# Side-chain swaps in a minibinder for a putative acyl carrier protein

The target was a putative acyl carrier protein from Actinomycetes.

Target sequence: MQQDGNSVVVDRARFAELRDLAAEIFSATPEEVEAAESFVDDLGADSLLAIELVSRLEQVYDVVVDPEDIPLLVDLNTTYRVVAAGAGW

Starting binder sequence: SKEADFLIDSLDLLEKLLKEKKDSPEAPEVVKLVKEVFRELRKLVEKNGSEKIVKIFRPMYNRIERLNSAKSQYIIVKFYKKAIVEQIEKENQ

A model of the two together, with the target as the first chain:
């Protein structure tokens, strides 16, 4: 659990799980995933890997990703916020 | 292939229609039309599509069928169409 000026509460275990999942999908290290400002630009993710990420997130966390949130799945922090909201963390 | 070209052309037309109409009073009718076209495209893809194309199209179809917003349909068509085009290009190499 972590906080600063924002109202978002981060579950460190869930964050690490998400990071490791993305690292597997994008064939990157966890450090590279955390540092990436864009999965596409920084990790070389393409459209199939982005679809894989959405599908894996829905399967692992039993969520349905809102289409309007799909463009937000561009880095780890924003992806965490989308999944946390959907999963009720 | 002719089937792959038809799929791409159909998705291009749906994307353009959604882009044009998503903020208009016609949006609810467009949502219904897009679902009807996707039901026909599903038949084409199930009959003629490669394994990887079916893998991309099936989740796209499922999302379109459940959506009631033209804005949401537009986002889905843009996102998945890119993957379908890229996959068809790989298969033609």

Every structure and outcome described here reflects a computer model's view of the interface, and none was measured in a laboratory.

## Along the binder's helix 4

Trial 1 swapped I to S at position 76 of the starting binder, which served as the first template (the best design so far). The swap was predicted to be damaging. Serine is smaller and more polar than isoleucine, but neither version could be placed reliably on the target, so no contact explained the result.

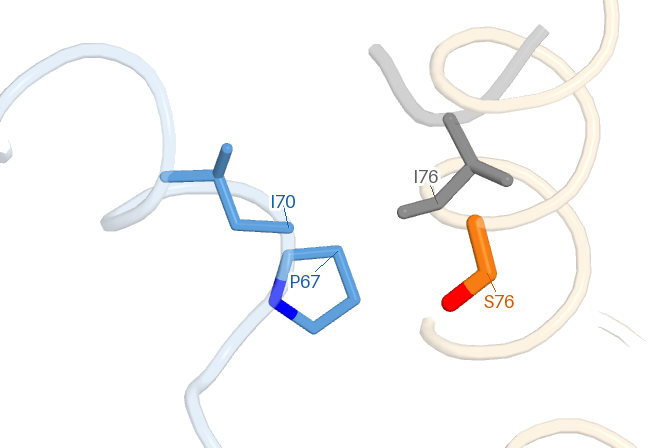
I to S at binder position 76, with the old side chain in gray, the new one in orange, and target P67 and I70 in blue. Each close-up shows one of several predicted models, with close polar atoms joined by dashes; the description keeps to bonds found in a majority of the models.

Trial 2 swapped S to V at position 72, and predicted affinity decreased. A small hydroxyl-bearing side chain had given way to a branched, nonpolar one. With the binding geometry uncertain before and after, the cause remained open.

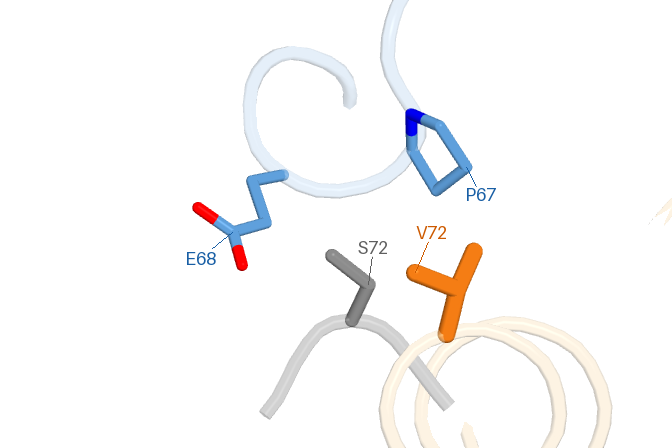
S to V at binder position 72, shown with target P67 and E68.

Trial 3, S to N at position 72, was predicted to be tolerated. The template had no dependable contacts to compare, but the new N72 rested against target P67. That contact brought no clear advantage, and the template kept its serine.

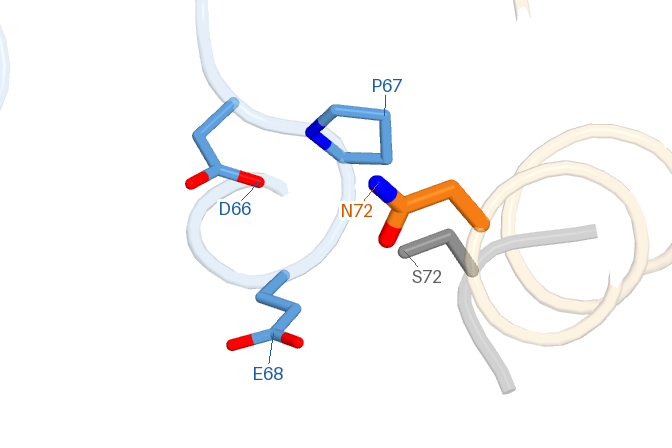
S to N at binder position 72, shown with target D66, P67 and E68.

Trial 4 swapped K to L at position 82 and left predicted affinity about the same. Trading a positive charge for a hydrophobic group did not settle where the binder sat, and the swap was not kept.

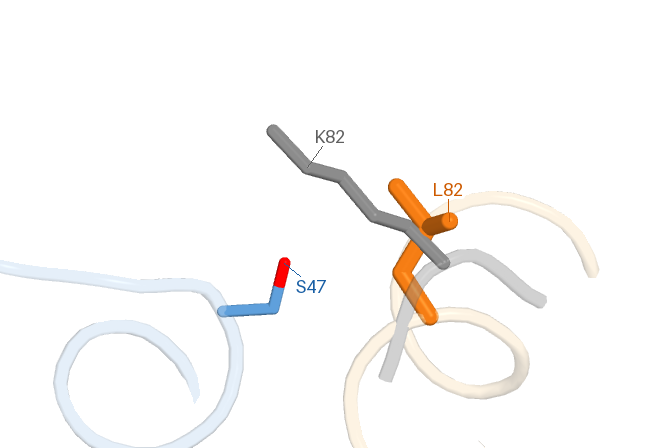
K to L at binder position 82, shown with target S47.

Trial 5, F to K at position 79, was disfavored by the calculation. A flexible, charged chain replaced an aromatic ring. The loss of hydrophobic surface may have mattered, although neither model was reliable enough to show it.

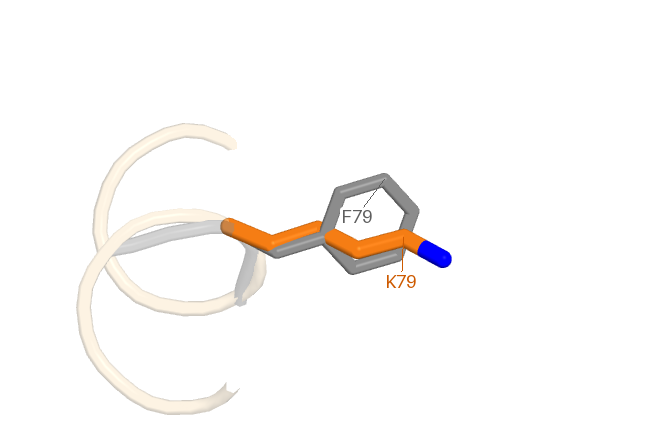
F to K at binder position 79, with the old binder laid onto the new pose and no target residue close enough to draw.

Trial 6, I to Y at position 76, was expected to reduce affinity. Again there were no trustworthy contacts to read. Since both serine and tyrosine fared worse than isoleucine, this position may prefer a medium-sized, nonpolar side chain.

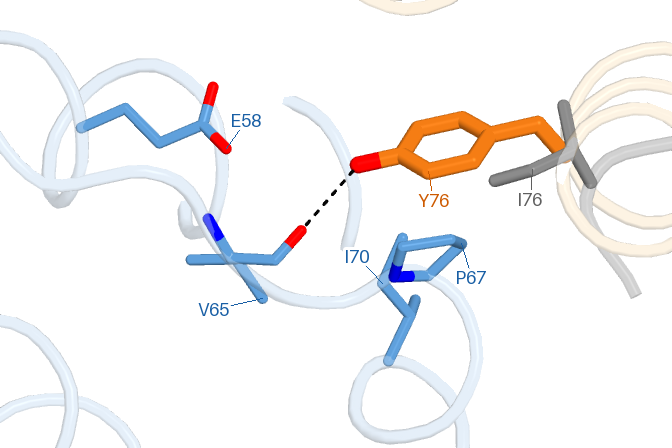
I to Y at binder position 76, shown with target E58, V65, P67 and I70.

Trial 7 swapped E to A at position 86 and was predicted to be neutral. The binder's placement was unresolved with or without the acidic side chain, so the trial said little about its role. E86 stayed in the template.

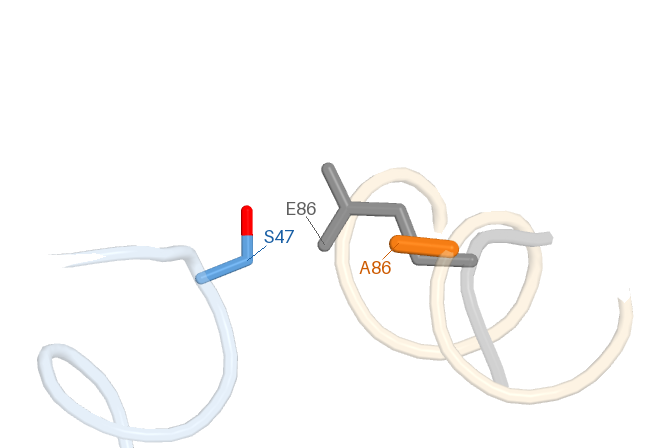
E to A at binder position 86, shown with target S47.

In trial 8, with I to R at position 75, predicted affinity decreased. Arginine put a long, charged group where a compact hydrophobic one had been, but neither design offered a reliable interface from which to explain the loss.

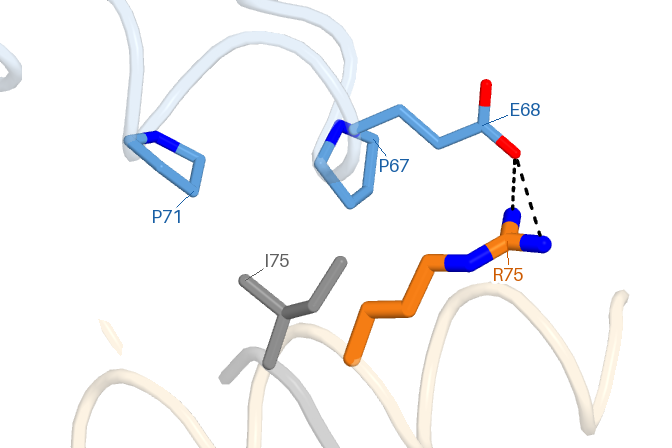
I to R at binder position 75, shown with target P67, E68 and P71.

Trial 9, F to L at position 79, was predicted to be advantageous. The template had lacked a well-defined binding mode, whereas this variant had one, with L79 nestled against target S47, I51 and I70. Leucine is branched where phenylalanine is flat, and its shape may have better matched the two hydrophobic isoleucines. This variant became the template.

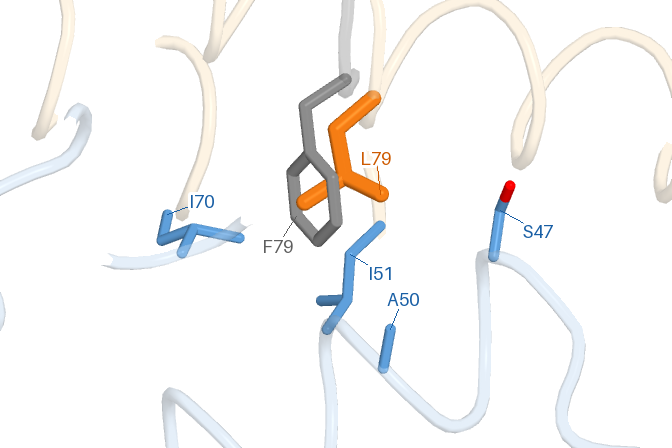
F to L at binder position 79, shown with target S47, A50, I51 and I70.

## The binder's helix 2

Trial 10 swapped F to V at position 38, and predicted affinity increased. Neither residue made consistent contact with the target, so direct interactions did not explain the gain. The smaller side chain may have changed how the binder's own helices fitted together. V38 was carried forward with L79.

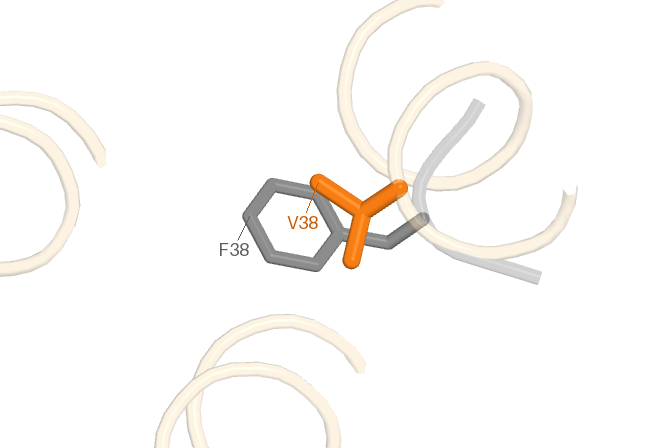
F to V at binder position 38, with no target residue close enough to draw.

Trial 11, V to A at position 45, was favored by the calculation. This position had no lasting contact with the target in either form, yet contacts on helix 4 shifted. Binder E86 came to lie against target D46 and S47 and formed a hydrogen bond to S47, while binder K82 lost its packing against that serine. A small adjustment within the binder plausibly presented helix 4 more favorably. A45 joined the template.

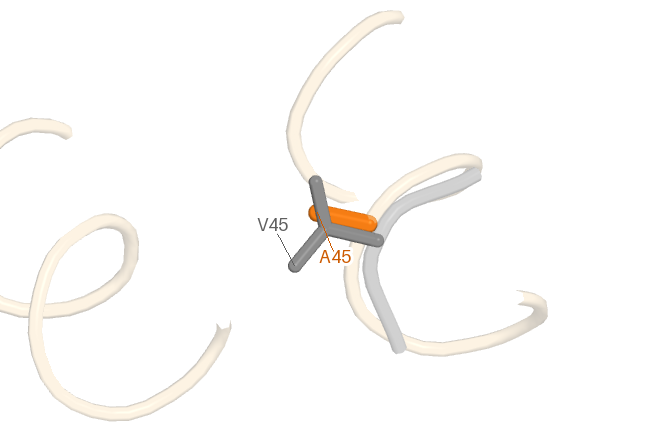
V to A at binder position 45, with no target residue near enough to show.

## Helix 4 opposite target S47 and I51

Trial 12 swapped L to A at position 79 and was predicted to be severely damaging. L79 had reached target S47, I51 and I70, but with alanine the binder could no longer be placed with confidence. A lone methyl group was probably too short to cover this largely hydrophobic patch. The template kept L79.

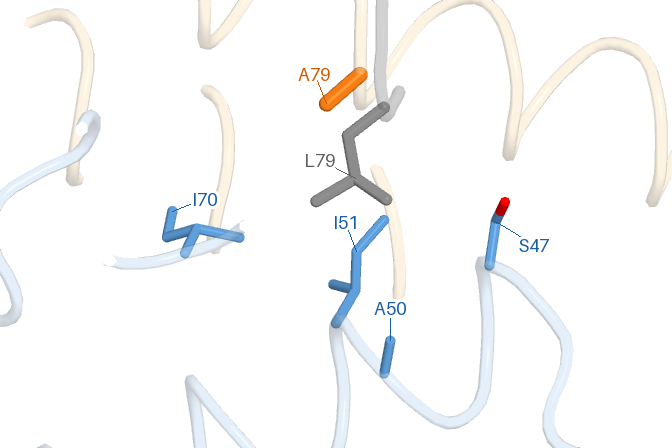
L to A at binder position 79, shown with target S47, A50, I51 and I70.

Trial 13, K to H at position 82, was expected to enhance affinity. Lysine and histidine each only grazed target S47, so the contacts did not account for the improvement. Histidine is shorter and mostly uncharged at neutral pH, but removing the charge with leucine had made little difference on the starting template. H82 was carried forward.

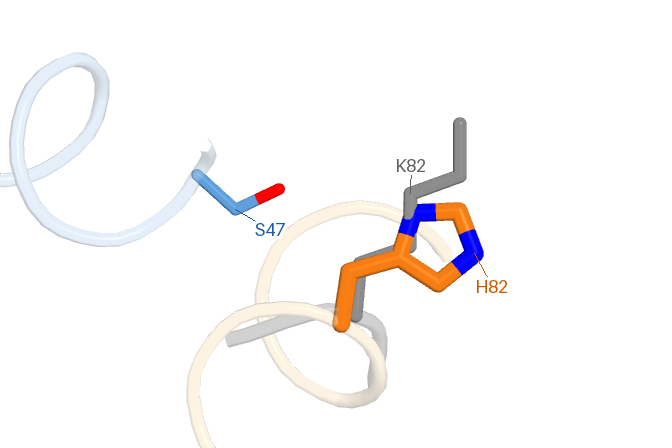
K to H at binder position 82, shown with target S47.

Trial 14 swapped L to F at position 79, restoring the original residue, and predicted affinity decreased. The ring kept leucine's contacts with target I51 and I70 but met P71 in place of S47. Binder A83 lost its packing against target S47 and L48, as did binder E86 against S47. New contacts, from binder K52 to target L48 and from binder I56 and P59 to target I51, suggested that the binder had shifted to accommodate the ring. The swap was dropped.

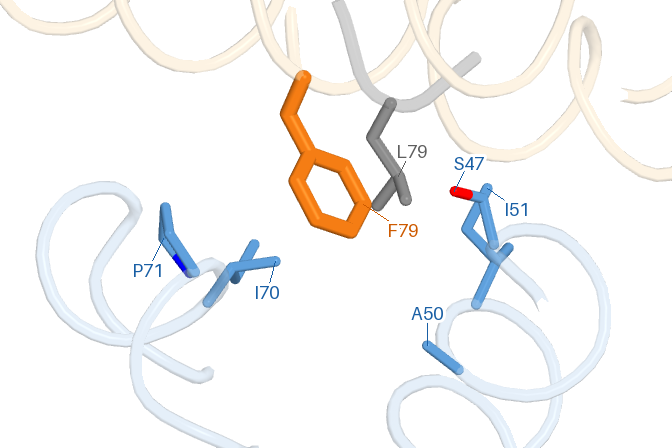
L to F at binder position 79, shown with target S47, A50, I51, I70 and P71.

Trial 15, A to S at position 83, was strongly disfavored by the calculation. A83 had sat against target S47 and L48, whereas the serine variant had no dependable binding mode. Serine adds only a hydroxyl, but a polar group is costly to bury without a hydrogen-bond partner, and serine supports a helix less well than alanine. Either effect could have contributed, and A83 was retained.

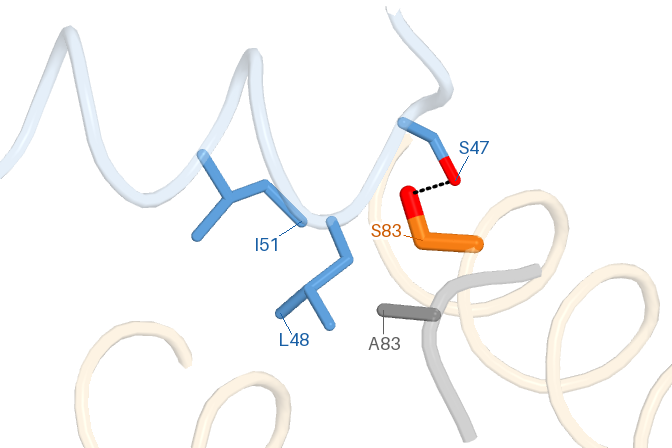
A to S at binder position 83, shown with target S47, L48 and I51.

## Helix 4 opposite target D66, P67 and E68

Trial 16, S to R at position 72, was expected to reduce affinity. Arginine preserved serine's contact with target P67 and added a salt bridge to target D66. Elsewhere, binder R63 met target V54 and S55, and binder R66 formed a salt bridge to target D62. However, binder L79 lost its packing against target S47 and I51, and binder E86 against target D46. The new charge pairs apparently did not repay that loss, and S72 stayed.

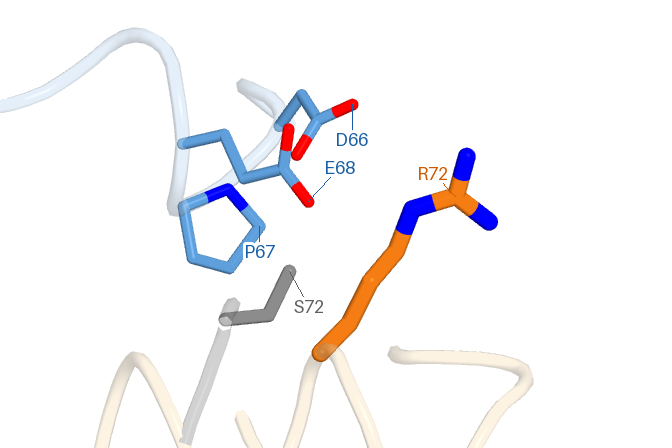
S to R at binder position 72, shown with target D66, P67 and E68.

Trial 17 swapped I to K at position 75, and predicted affinity decreased sharply. I75 had lain against target P67 and E68, while the lysine variant could not be positioned reliably. Lysine might seem a natural partner for acidic E68, but arginine had also been disfavored here. Nonpolar contact with the proline ring and the glutamate's carbon chain probably mattered more than an opposing charge. The template was unchanged.

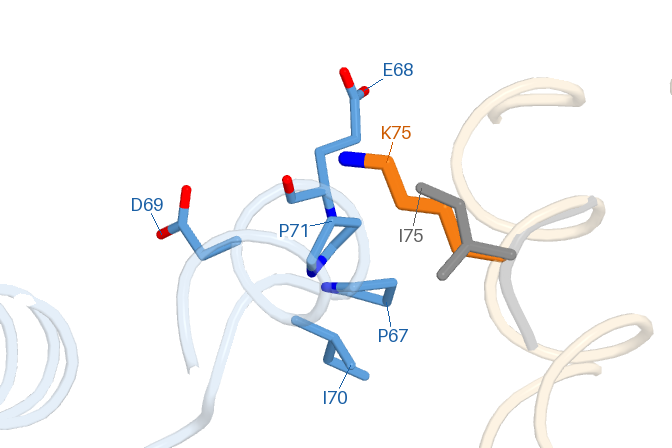
I to K at binder position 75, with the variant laid onto the earlier design's pose beside target P67, E68, D69, I70 and P71.

Trial 18, K to D at position 71, was predicted to be highly damaging. K71 had only brushed target E68, and aspartate made no consistent target contact. Binder S72 lost its contact with target P67, and binder L79 with target S47 and I51. In exchange, binder K52 met target L48, binder K55 formed a salt bridge to target E52, and binder R63 hydrogen-bonded to the backbone of target V65. Repulsion from the acidic stretch around target E68 may have driven this rearrangement, since charges interact without touching. K71 was kept.

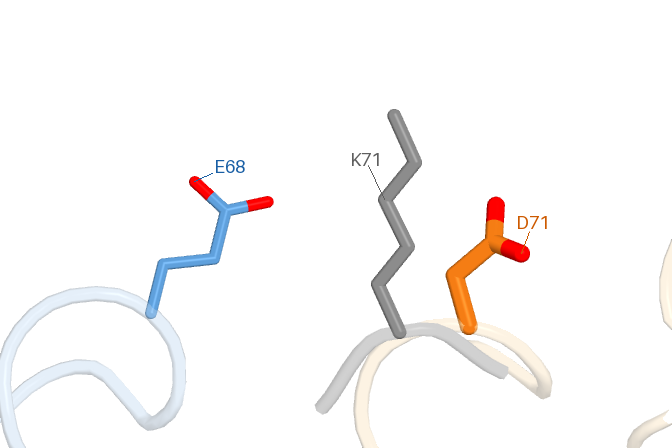
K to D at binder position 71, shown with target E68.

## The patch around target I51 and I70

Trial 19 swapped L to Y at position 79 and was predicted to be tolerated, with no clear gain or loss. Like phenylalanine, tyrosine contacted target I51, I70 and P71 and gave up leucine's contact with S47. Binder A83 lost its packing against target S47 and L48, and binder E86 against target D46. Meanwhile, binder K52, I56 and R63 gained contacts with target L48, I51 and I70, respectively. An aromatic ring could therefore be accommodated, although the contacts did not clearly explain why tyrosine fared better than phenylalanine. Leucine remained in the template.

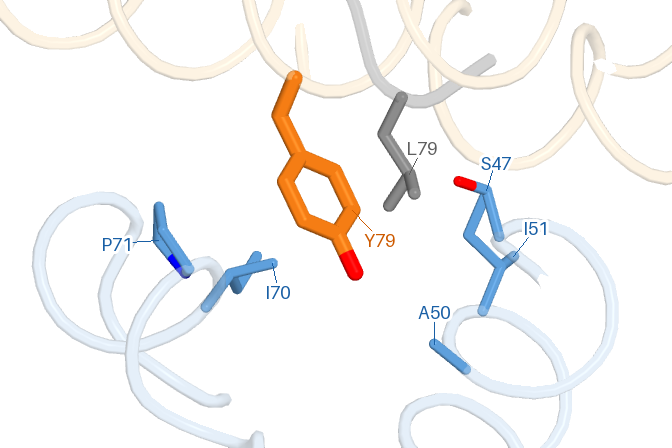
L to Y at binder position 79, shown with target S47, A50, I51, I70 and P71.

## The interface as a whole

The best design was the template established in trial 13. It combined F to L at position 79, F to V at position 38, V to A at position 45 and K to H at position 82. The calculation strongly favored it over the starting binder and modelled its interface with confidence.

Final binder sequence: SKEADFLIDSLDLLEKLLKEKKDSPEAPEVVKLVKEVVRELRKLAEKNGSEKIVKIFRPMYNRIERLNSAKSQYIIVKLYKHAIVEQIEKENQ

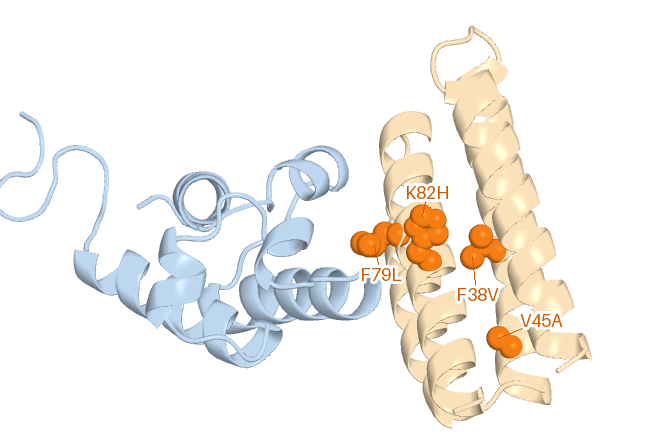
The whole final complex, with the target in pale blue, the binder in pale orange and the side chains that differ from the start as orange spheres.

Helix 4 carried most of the modelled interface. Near its start, binder S72, I75 and I76 gathered around target P67, joined by the binder's loop residue L67. In the middle, binder L79 spanned target S47, I51 and I70, with binder Y80 also against I51. Farther along, binder A83 met target S47 and L48, and binder K90 leaned on L48. Binder E86 hydrogen-bonded to target S47 and to the backbone of S47 and L48, despite the nearby negative charge of target D46. From helix 3, I56 contacted target L48 and R63 formed a salt bridge to target E58.

For this target, the predictions favored a mostly hydrophobic helical face with carefully sized side chains: leucine at position 79, with tyrosine tolerated, isoleucine at 75 and 76, and alanine at 83. Around that face they favored a small polar residue at 72, lysine over aspartate at 71, and histidine over lysine at 82. Smaller residues at 38 and 45 also helped, apparently indirectly. Position 76, asparagine at 72 and the neutral removal of E86 were tested only on the poorly placed starting binder, so those lessons were less certain.

The predictions argued against alanine, lysine or phenylalanine at 79, serine at 83, a positive charge at 75, a negative charge at 71, and valine or arginine at 72. Although the target's site offered several acidic residues, the calculation favored preserving the packing against its S47, I51 and P67 over gaining salt bridges at the expense of that fit.